# Side-chain replacements in a nanobody against a Lishizhenia acetyltransferase

The target is ribosomal-protein-alanine N-acetyltransferase from Lishizhenia: MIVKTTGPYKLLLLFPKDIHTLFKEQDKAYIMNFFGYSSEAEFEKLQRMHKEGMTTYRYSLALGVVQNEQGMTIGHTGYHIWNKDHRNAELFYSLKSDEYKRKGIMSSVVPLVLQVGFEHMKLHRVQARVAAWNTASIRLLEKLGFQKEGIHQQDYFYEGQFSDSICYSLLTEE

The starting binder is a nanobody: EVQLVESGGGVVQPGGSLRLSCVASRIDIRYYVMAWYRQTPGNQRDWLATINPSGNTNYADSVKGRFTVSRDNAKNTVYLQMNSLRPEDTALYYCRDVFYDYWGQGTLVTVSS

In silico complex, binder last:
Amino acid sequence: MIVKTTGPYKLLLLFPKDIHTLFKEQDKAYIMNFFGYSSEAEFEKLQRMHKEGMTTYRYSLALGVVQNEQGMTIGHTGYHIWNKDHRNAELFYSLKSDEYKRKGIMSSVVPLVLQVGFEHMKLHRVQARVAAWNTASIRLLEKLGFQKEGIHQQDYFYEGQFSDSICYSLLTEE
Amino acid sequence: EVQLVESGGGVVQPGGSLRLSCVASRIDIRYYVMAWYRQTPGNQRDWLATINPSGNTNYADSVKGRFTVSRDNAKNTVYLQMNSLRPEDTALYYCRDVFYDYWGQGTLVTVSS
């Protein structure tokens, strides 16, 4: 598990080994509280990932929680679709509630996730997909040096509507 | 210890140009995302421009078309070329390593008639 701090926030980034250790050593109530899960379905999905060994690209292979000063989980971030042979992965980040938005939380935390991706995971390419209406996320990726690569037409279905996503990437020379 | 040192600030008339430099030591900037910010008294630092390891750049809307970020890897230096300067560009300008949150001490730009 990698632990990093930025201002009042803490990032705890878990790899498959850390998830397996959590299920071995902790009960359901602890795990749900740690991830800030409020539904049985969220827990059951994580438990299924653990039970299946977390060895396929279908799973998030770096799962992070963002904690505030009180130790409460206020968001999630990390990488999924990690292809170790091609040294790429897809970055994700979200806050649990709108009340946390526009406070610069992910602007402070996502750089730490990128450090882990390039230095620990040895990524060459980090990609992100963002809904075209999500101007805050687009601005964040721009500030972090991501470049727009294109538009995935109607690849996202939510609340009865299809929408486009914009593909962004950040490459390193290493 | 990583150090970032900005220079090239000064006093310029509206419509003028300045080129800022940021010399880095104890990091190799070719491998990092480097950015320029500015700050006016009583306000938070505003993002202006970013350059990534591939040499690709992003700009804030307020400076797009007027400012250009670049780098010289051999000199370990990041530049900000500022053209068509306006009084509202008066600020303390900072260079930043985005991933490790290293900041320079800043260089002052004053745009006045």
């Amino acid at each position: 598990m990698i632990v990093k701090t930025t201002g009042p926030y803490k990032l705890l980034l878990l790899f498959p080994k850390d998830i397996h250790t959590l299920f071995k050593e902790q009960d359901k109530a602890y795990i749900m509280n740690f991830f800030g899960y409020s539904s049985e379905a969220e827990f059951e999905k994580l438990q299924r990932m653990h039970k299946e060994g977390m060895t396929t690209y279908r799973y998030s292979l770096a799962l992070g929680v963002v904690q505030n000063e009180q130790g409460m989980t206020i968001g999630h971030t990390g990488y999924h679709i990690w292809n170790k042979d091609h040294r790429n992965a897809e970055l994700f980040y979200s806050l649990k509630s709108d009340e946390y938005k526009r406070k610069g939380i992910m602007s402070s935390v996502v750089p730490l996730v990128l450090q882990v991706g390039f230095e620990h995971m040895k990524l060459h390419r980090v990609q992100a997909r963002v809904a075209a209406w999500n101007t805050a996320s687009i601005r964040l990726l721009e500030k972090l040096g991501f470049q727009k690569e294109g538009i995935h037409q109607q690849d996202y279905f939510y609340e009865g509507q299809f929408s486009d996503s914009i593909c962004y990437s950040l490459l390193t020379e290493e | 210890e990583v150090q970032l040192v900005e220079s090239g600030g000064g006093v310029v008339q509206p419509g003028g140009s300045l080129r800022l430099s940021c010399v880095a030591s104890r990091i190799d900037i070719r491998y990092y995302v480097m950015a320029w910010y500015r700050q006016t008294p009583g306000n938070q630092r505003d993002w202006l421009a970013t350059i990534n390891p591939s040499g690709n750049t992003n700009y804030a809307d307020s400076v797009k078309g007027r400012f250009t970020v670049s780098r010289d890897n051999a000199k370990n230096t990041v530049y900000l070329q500022m053209n068509s300067l306006r009084p509202e560009d008066t600020a303390l300008y900072y260079c930043r390593d985005v991933f490790y949150d290293y900041w320079g001490q800043g260089t002052l730009v004053t745009v006045s008639s």

The site combines helical residues (Leu114, Gln115, Phe118, Glu119, Glu142, Lys143), a loop with accessible backbone (Gly145, Phe146), strand residues Gln147 and Leu170, and the acidic tail. Numbering is sequential along each chain, without an antibody scheme; residues cited up to 100 are the nanobody's, and higher ones the target's. All structures and binding effects are model predictions, from which experiments could differ. Each variant is built from and compared with the incumbent, the best design so far.

## His52, Tyr56 and Asp99

This variant has histidine in place of Asn52, tyrosine in place of Asn56 and aspartate in place of Phe99. Asn52 hydrogen-bonds to the target's Gly145 backbone, Asn56 touches Gln147, and Phe99 lies against Leu114, Phe118 and Leu170. When these replacements are introduced, the predicted complex is far weaker. No reliable pose emerges; a charge on the hydrophobic patch is one possible cause.

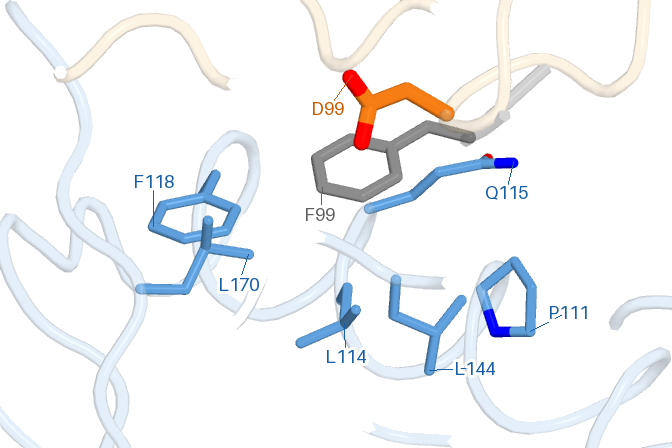
Aspartate (orange) in place of Phe99 (gray), overlaid on the incumbent's pose near target Leu114, Phe118 and Leu170 (blue). Each close-up shows one of several predicted models, with close polar atoms joined by dashes; only those that persist from model to model count as bonds in the text.

## Thr33, Ala52 and Leu53

Threonine stands in place of Val33, alanine in place of Asn52 and leucine in place of Pro53. Val33 and Asn52 contact target Leu170, while Pro53 grazes the tail. This sequence is predicted to bind far more loosely. Thr33 skims Leu144, Leu53 meets Thr172, and Ala52 touches Gly145 without the hydrogen bond, whose loss probably contributes.

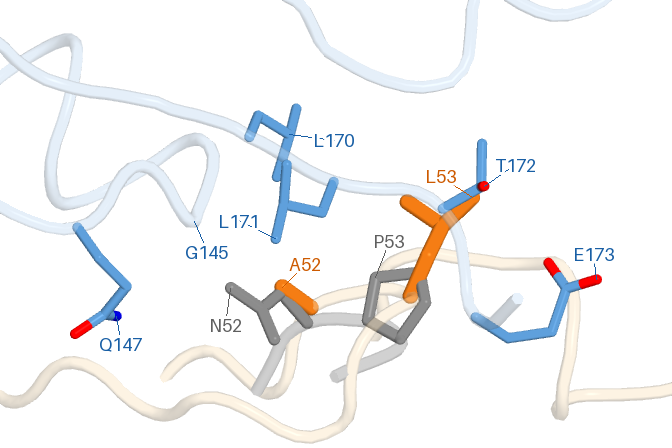
Alanine in place of Asn52 and leucine in place of Pro53, near target Gly145 and Thr172.

## Asp53

Aspartate goes in place of Pro53, which lightly touches target Leu171, Thr172 and Glu173. For this replacement, the model expects binding to fall steeply. It cannot place the nanobody with confidence, perhaps because the acidic tail repels the carboxylate.

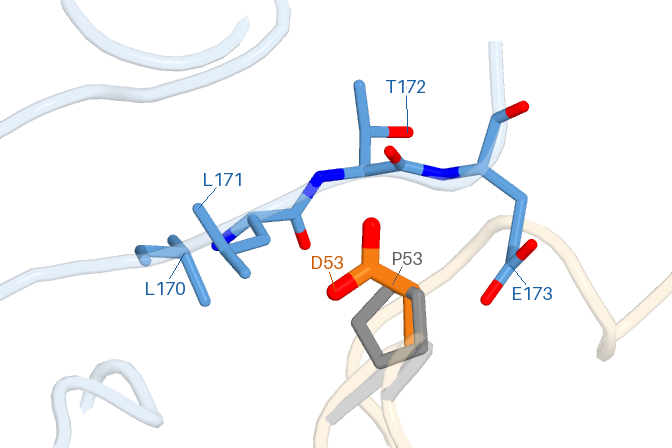
Aspartate in place of Pro53, overlaid on the incumbent's pose near target Thr172 and Glu173.

## His58

Histidine goes in place of Asn58, which hydrogen-bonds to target Gln147 and the backbone of Glu142 and Phe146. When it is introduced, the modelled complex is far weaker. The pose becomes uncertain, suggesting that a ring cannot reproduce the amide's bonding geometry.

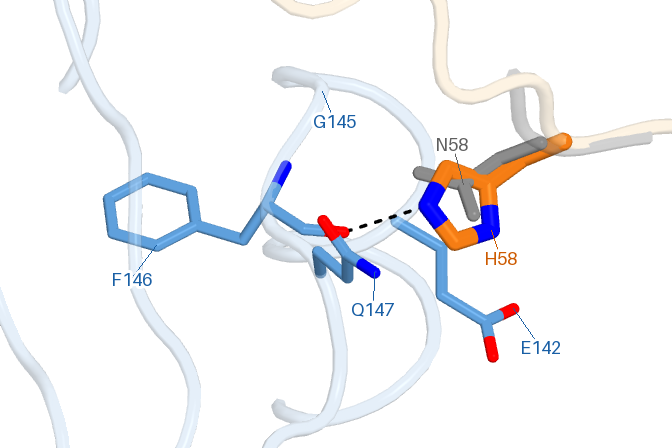
Histidine in place of Asn58, near target Glu142, Phe146 and Gln147.

## Gly33, Leu54 and Val59

Here glycine is in place of Val33, leucine in place of Ser54 and valine in place of Tyr59. Val33 rests on target Leu170, Ser54 brushes Leu171 and Glu173, and Tyr59 has no regular partner. The sequence containing them is computed to bind far more loosely. No dependable pose results; glycine may both uncover Leu170 and loosen the nanobody's backbone.

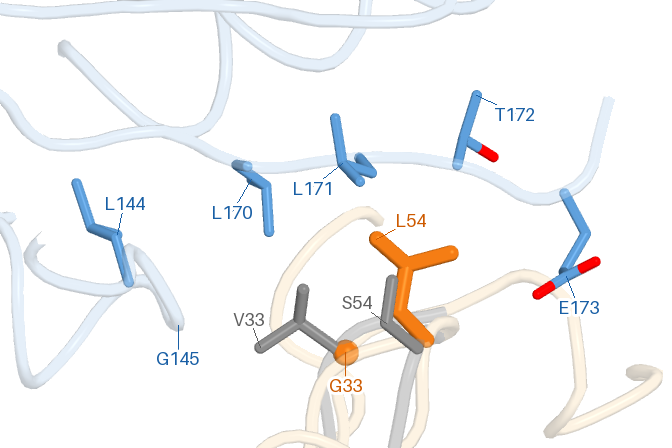
Leucine in place of Ser54 and glycine in place of Val33, overlaid on the incumbent's pose near target Leu170 and Glu173.

## Asn59, Asp99 and Leu100

This variant puts asparagine in place of Tyr59, aspartate in place of Phe99 and leucine in place of Tyr100. Phe99 covers the hydrophobic patch, and Tyr100 touches target Gln115 and hydrogen-bonds to Glu119. The model expects binding to fall sharply. Both Asp99 variants lack a credible pose, which implicates that charge without isolating it.

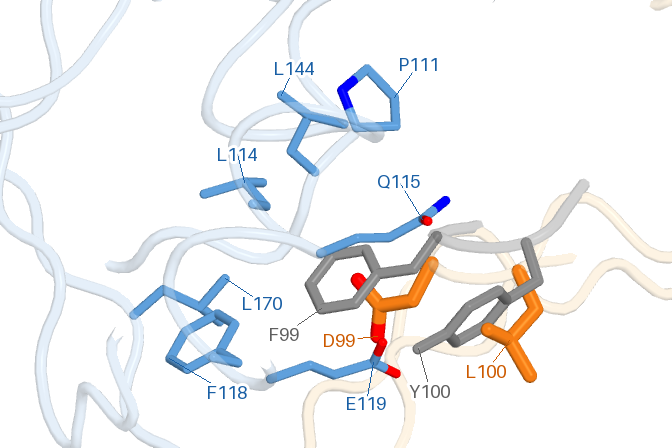
Aspartate in place of Phe99 and leucine in place of Tyr100, overlaid on the incumbent's pose near target Phe118 and Glu119.

## Lys31

Lysine goes in place of Tyr31, a CDR1 residue lying against target Glu173. When it is introduced, the predicted complex is tighter, and the variant becomes the incumbent. Lys31 has no lasting partner, so contacts do not explain the gain, although longer-range attraction to the acidic tail might.

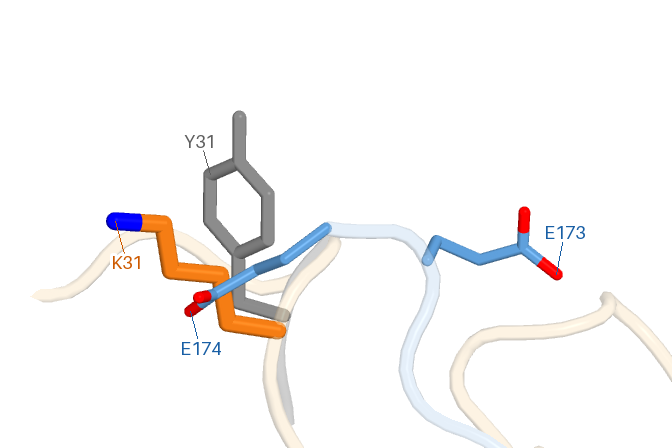
Lysine in place of Tyr31, near target Glu173 and Glu174.

## Tyr58

Tyrosine stands in place of Asn58, the amide linking target Glu142, Phe146 and Gln147. The sequence containing it is predicted to bind far more loosely. As with histidine, the pose is unreliable, probably reflecting the loss of those hydrogen bonds.

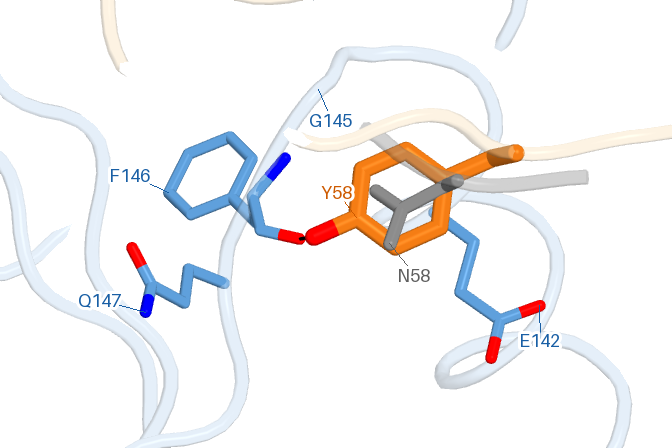
Tyrosine in place of Asn58, near target Glu142, Phe146 and Gln147.

## Tyr53

Tyrosine goes in place of Pro53, which in the incumbent rests on target Thr172 and Glu173. The model expects binding to hold roughly level, and the incumbent stays. The ring reaches Phe118, Leu170 and Thr172, but Val33 loses Leu170, so gains and losses may cancel.

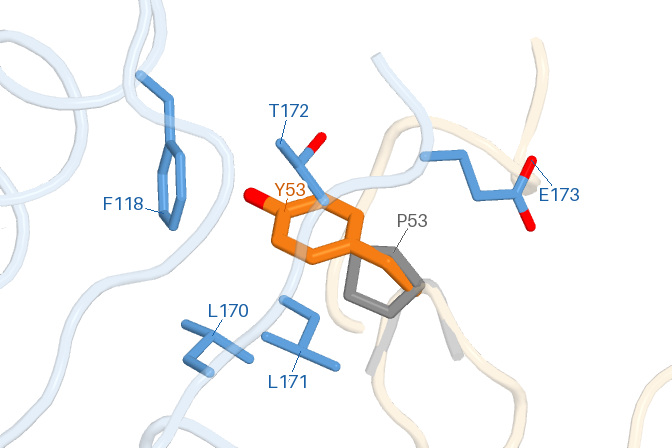
Tyrosine in place of Pro53, near target Phe118, Leu170 and Thr172.

## Met53, Ala54 and Ile98

This variant has methionine in place of Pro53, alanine in place of Ser54 and isoleucine in place of Val98. Pro53 contacts the target's tail, Ser54 now hydrogen-bonds to Glu173, and Val98 touches Leu144. When these are introduced, the modelled complex is tighter, and all three are carried forward.

Met53 lies against Phe118, Leu170 and Thr172, and Ile98 spans target Pro111 and Leu144. Ala54 gives up the hydrogen bond, Arg30 meets Glu173, and Phe99 trades packing on Leu170 for Gln115. Broader hydrophobic contact plausibly helps, though no single replacement can be credited.

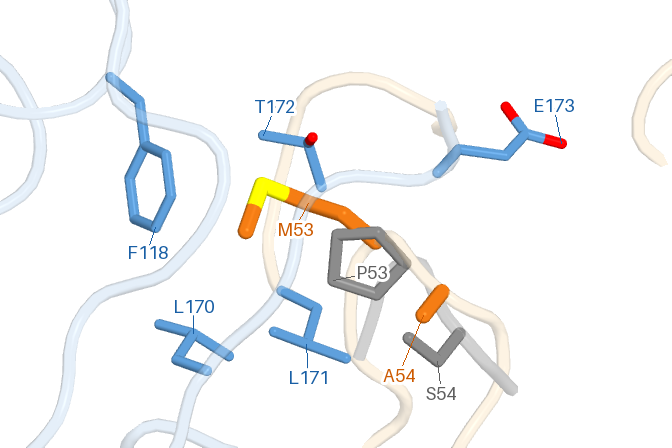
Methionine in place of Pro53 and alanine in place of Ser54, near target Phe118, Leu170 and Glu173.

## Gly52, Leu59 and Ile100

Glycine stands in place of Asn52, leucine in place of Tyr59 and isoleucine in place of Tyr100. Asn52 and Tyr100 hydrogen-bond to target Gly145 and Glu119 respectively, while Tyr59 grazes Arg139. This sequence is predicted to bind more loosely. None of the new residues holds a contact, and Asn58 loses its bond to Gln147. A new bond from Asn56 to the Gly145 backbone apparently fails to compensate.

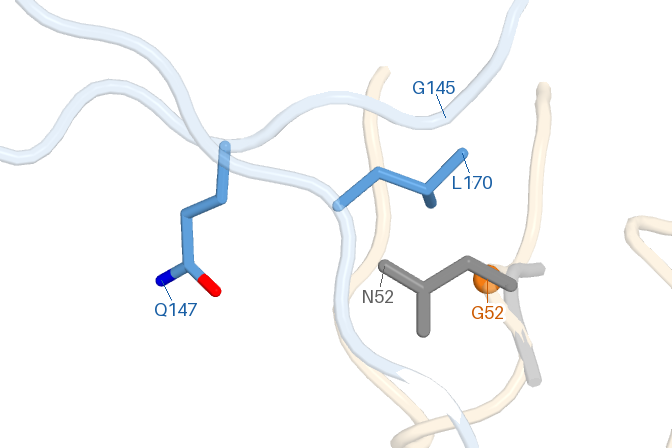
Glycine in place of Asn52, near target Gly145 and Leu170.

## Glu50, Arg52, Ser56 and Gly58

CDR2 receives glutamate in place of Thr50, arginine in place of Asn52, serine in place of Asn56 and glycine in place of Asn58. Asn56 touches target Gln147; the others hydrogen-bond to backbone from Glu142 to Phe146. For this set, the model expects binding to fall steeply. No convincing pose remains, probably because several backbone anchors change together.

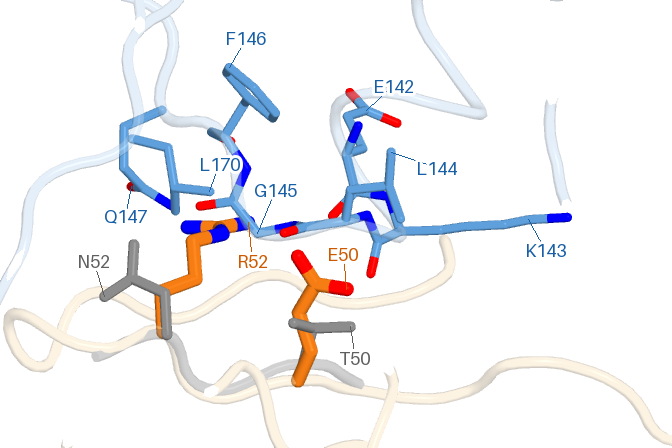
Arginine in place of Asn52 and glutamate in place of Thr50, overlaid on the incumbent's pose near target Lys143 and Gly145.

## Gln52

Glutamine in place of Asn52 adds one methylene to the side chain bonded to target Gly145. When it is introduced, the predicted complex is far weaker. Gln52 still touches Gly145 and Leu170 but lacks the hydrogen bond, and Arg30 leaves Glu173. The amide's exact reach therefore seems important.

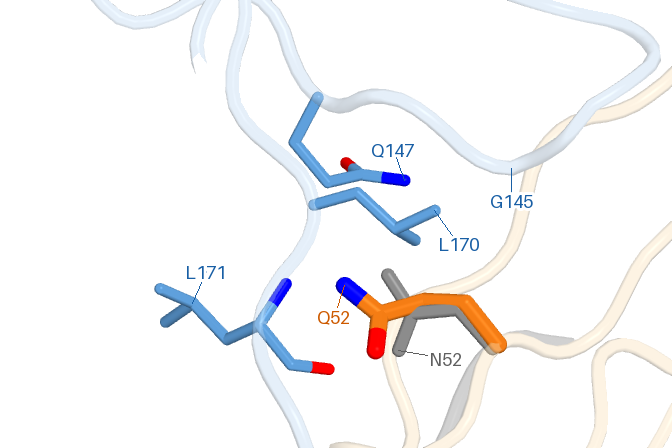
Glutamine in place of Asn52, near target Gly145 and Leu170.

## Glu28, Thr32, Gly56 and His100

This variant has glutamate in place of Asp28, threonine in place of Tyr32, glycine in place of Asn56 and histidine in place of Tyr100. Asp28 has no regular partner, Tyr32 skims target Glu119, Asn56 touches Gln147, and Tyr100 engages Gln115 and Glu119. The sequence is computed to bind more tightly and becomes the incumbent.

His100 preserves tyrosine's packing and Glu119 hydrogen bond, while the other new residues make little or no contact. Arg30 exchanges Glu173 for a salt bridge with Glu174, and Phe99 regains Leu170 but loses its backbone bond to Gln115. The benefit may thus be indirect, and its source is not isolated.

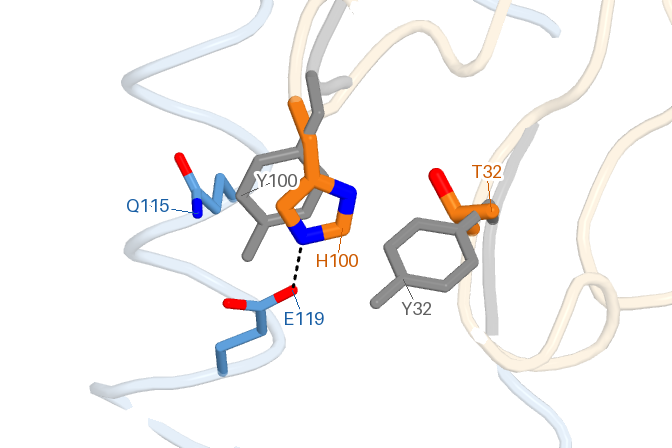
Histidine in place of Tyr100 and threonine in place of Tyr32, near target Gln115 and Glu119.

## Phe58, Phe59 and Arg98

Phenylalanine goes in place of both Asn58 and Tyr59, and arginine in place of Ile98. Asn58 bonds to target Glu142, Phe146 and Gln147, Tyr59 is unengaged, and Ile98 covers Pro111 and Leu144. For these replacements, the model expects binding to fall. Phe58 lies along Gly145 to Gln147 without hydrogen bonds, and Phe59 stays unengaged. Arg98 keeps Leu144 and bonds to the target's Ser107 backbone, seemingly too little to offset the losses.

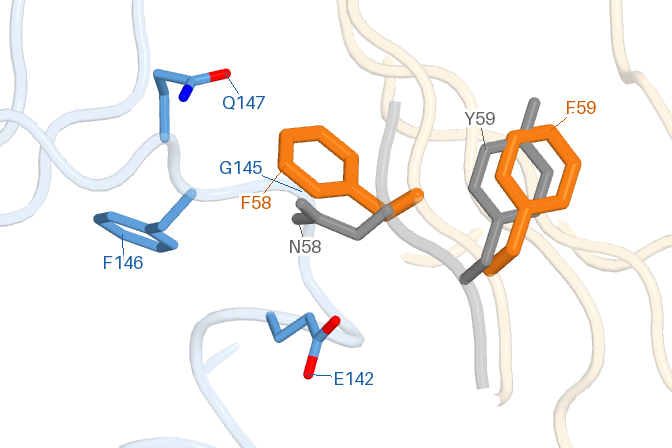
Phenylalanine in place of Asn58 and Tyr59, near target Glu142, Phe146 and Gln147.

## Ile57, Phe59 and Leu99

Isoleucine stands in place of Thr57, phenylalanine in place of Tyr59 and leucine in place of Phe99. Thr57 brushes target Gln147, Tyr59 lacks a partner, and Phe99 contacts Leu114, Gln115, Phe118 and Leu170. When these are introduced, the predicted complex is about as tight, and the incumbent stays. Positions 57 and 59 gain no contacts, and Arg30 loses its salt bridge. Leu99 touches Leu114 and bonds through its backbone to Gln115, suggesting that a smaller hydrophobic residue can serve.

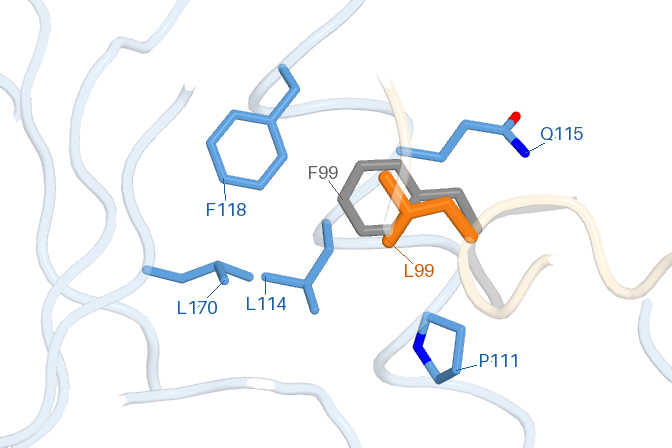
Leucine in place of Phe99, near target Leu114, Gln115 and Phe118.

## The resulting design and the target's preferences

The best design overall is: EVQLVESGGGVVQPGGSLRLSCVASRIEIRKTVMAWYRQTPGNQRDWLATINMAGGTNYADSVKGRFTVSRDNAKNTVYLQMNSLRPEDTALYYCRDIFHDYWGQGTLVTVSS

It carries Glu28, Lys31, Thr32, Met53, Ala54, Gly56, Ile98 and His100. It is predicted to bind far more tightly than the starting nanobody, through a confidently modelled interface.

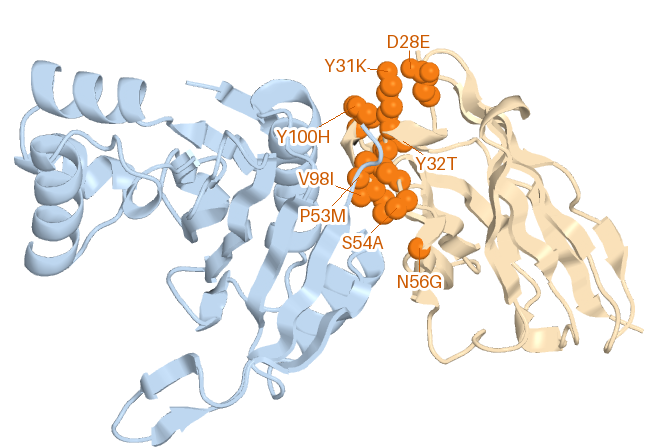
The final complex, with the target pale blue, the nanobody pale orange and side chains differing from the start as orange spheres.

The predictions favor short polar side chains against the target's backbone: Thr50 at Lys143, Asn52 at Gly145, and Asn58 at Glu142 and Phe146, with framework Trp47 resting on Glu142 and Lys143. Every variant replacing either asparagine is predicted to bind more weakly, whereas Thr50 is never tested alone.

Around these anchors, they favor hydrophobic residues: Val33 on Leu170, Met53 toward Phe118, Ile98 on Pro111 and Leu144, and phenylalanine or perhaps leucine at 99. Position 100 appears to suit a hydrogen-bonding ring facing Glu119, and CDR1 positive charge near the acidic tail. The predictions argue against aspartate at 53 and probably 99, rings at 58, and lengthening or trimming Asn52.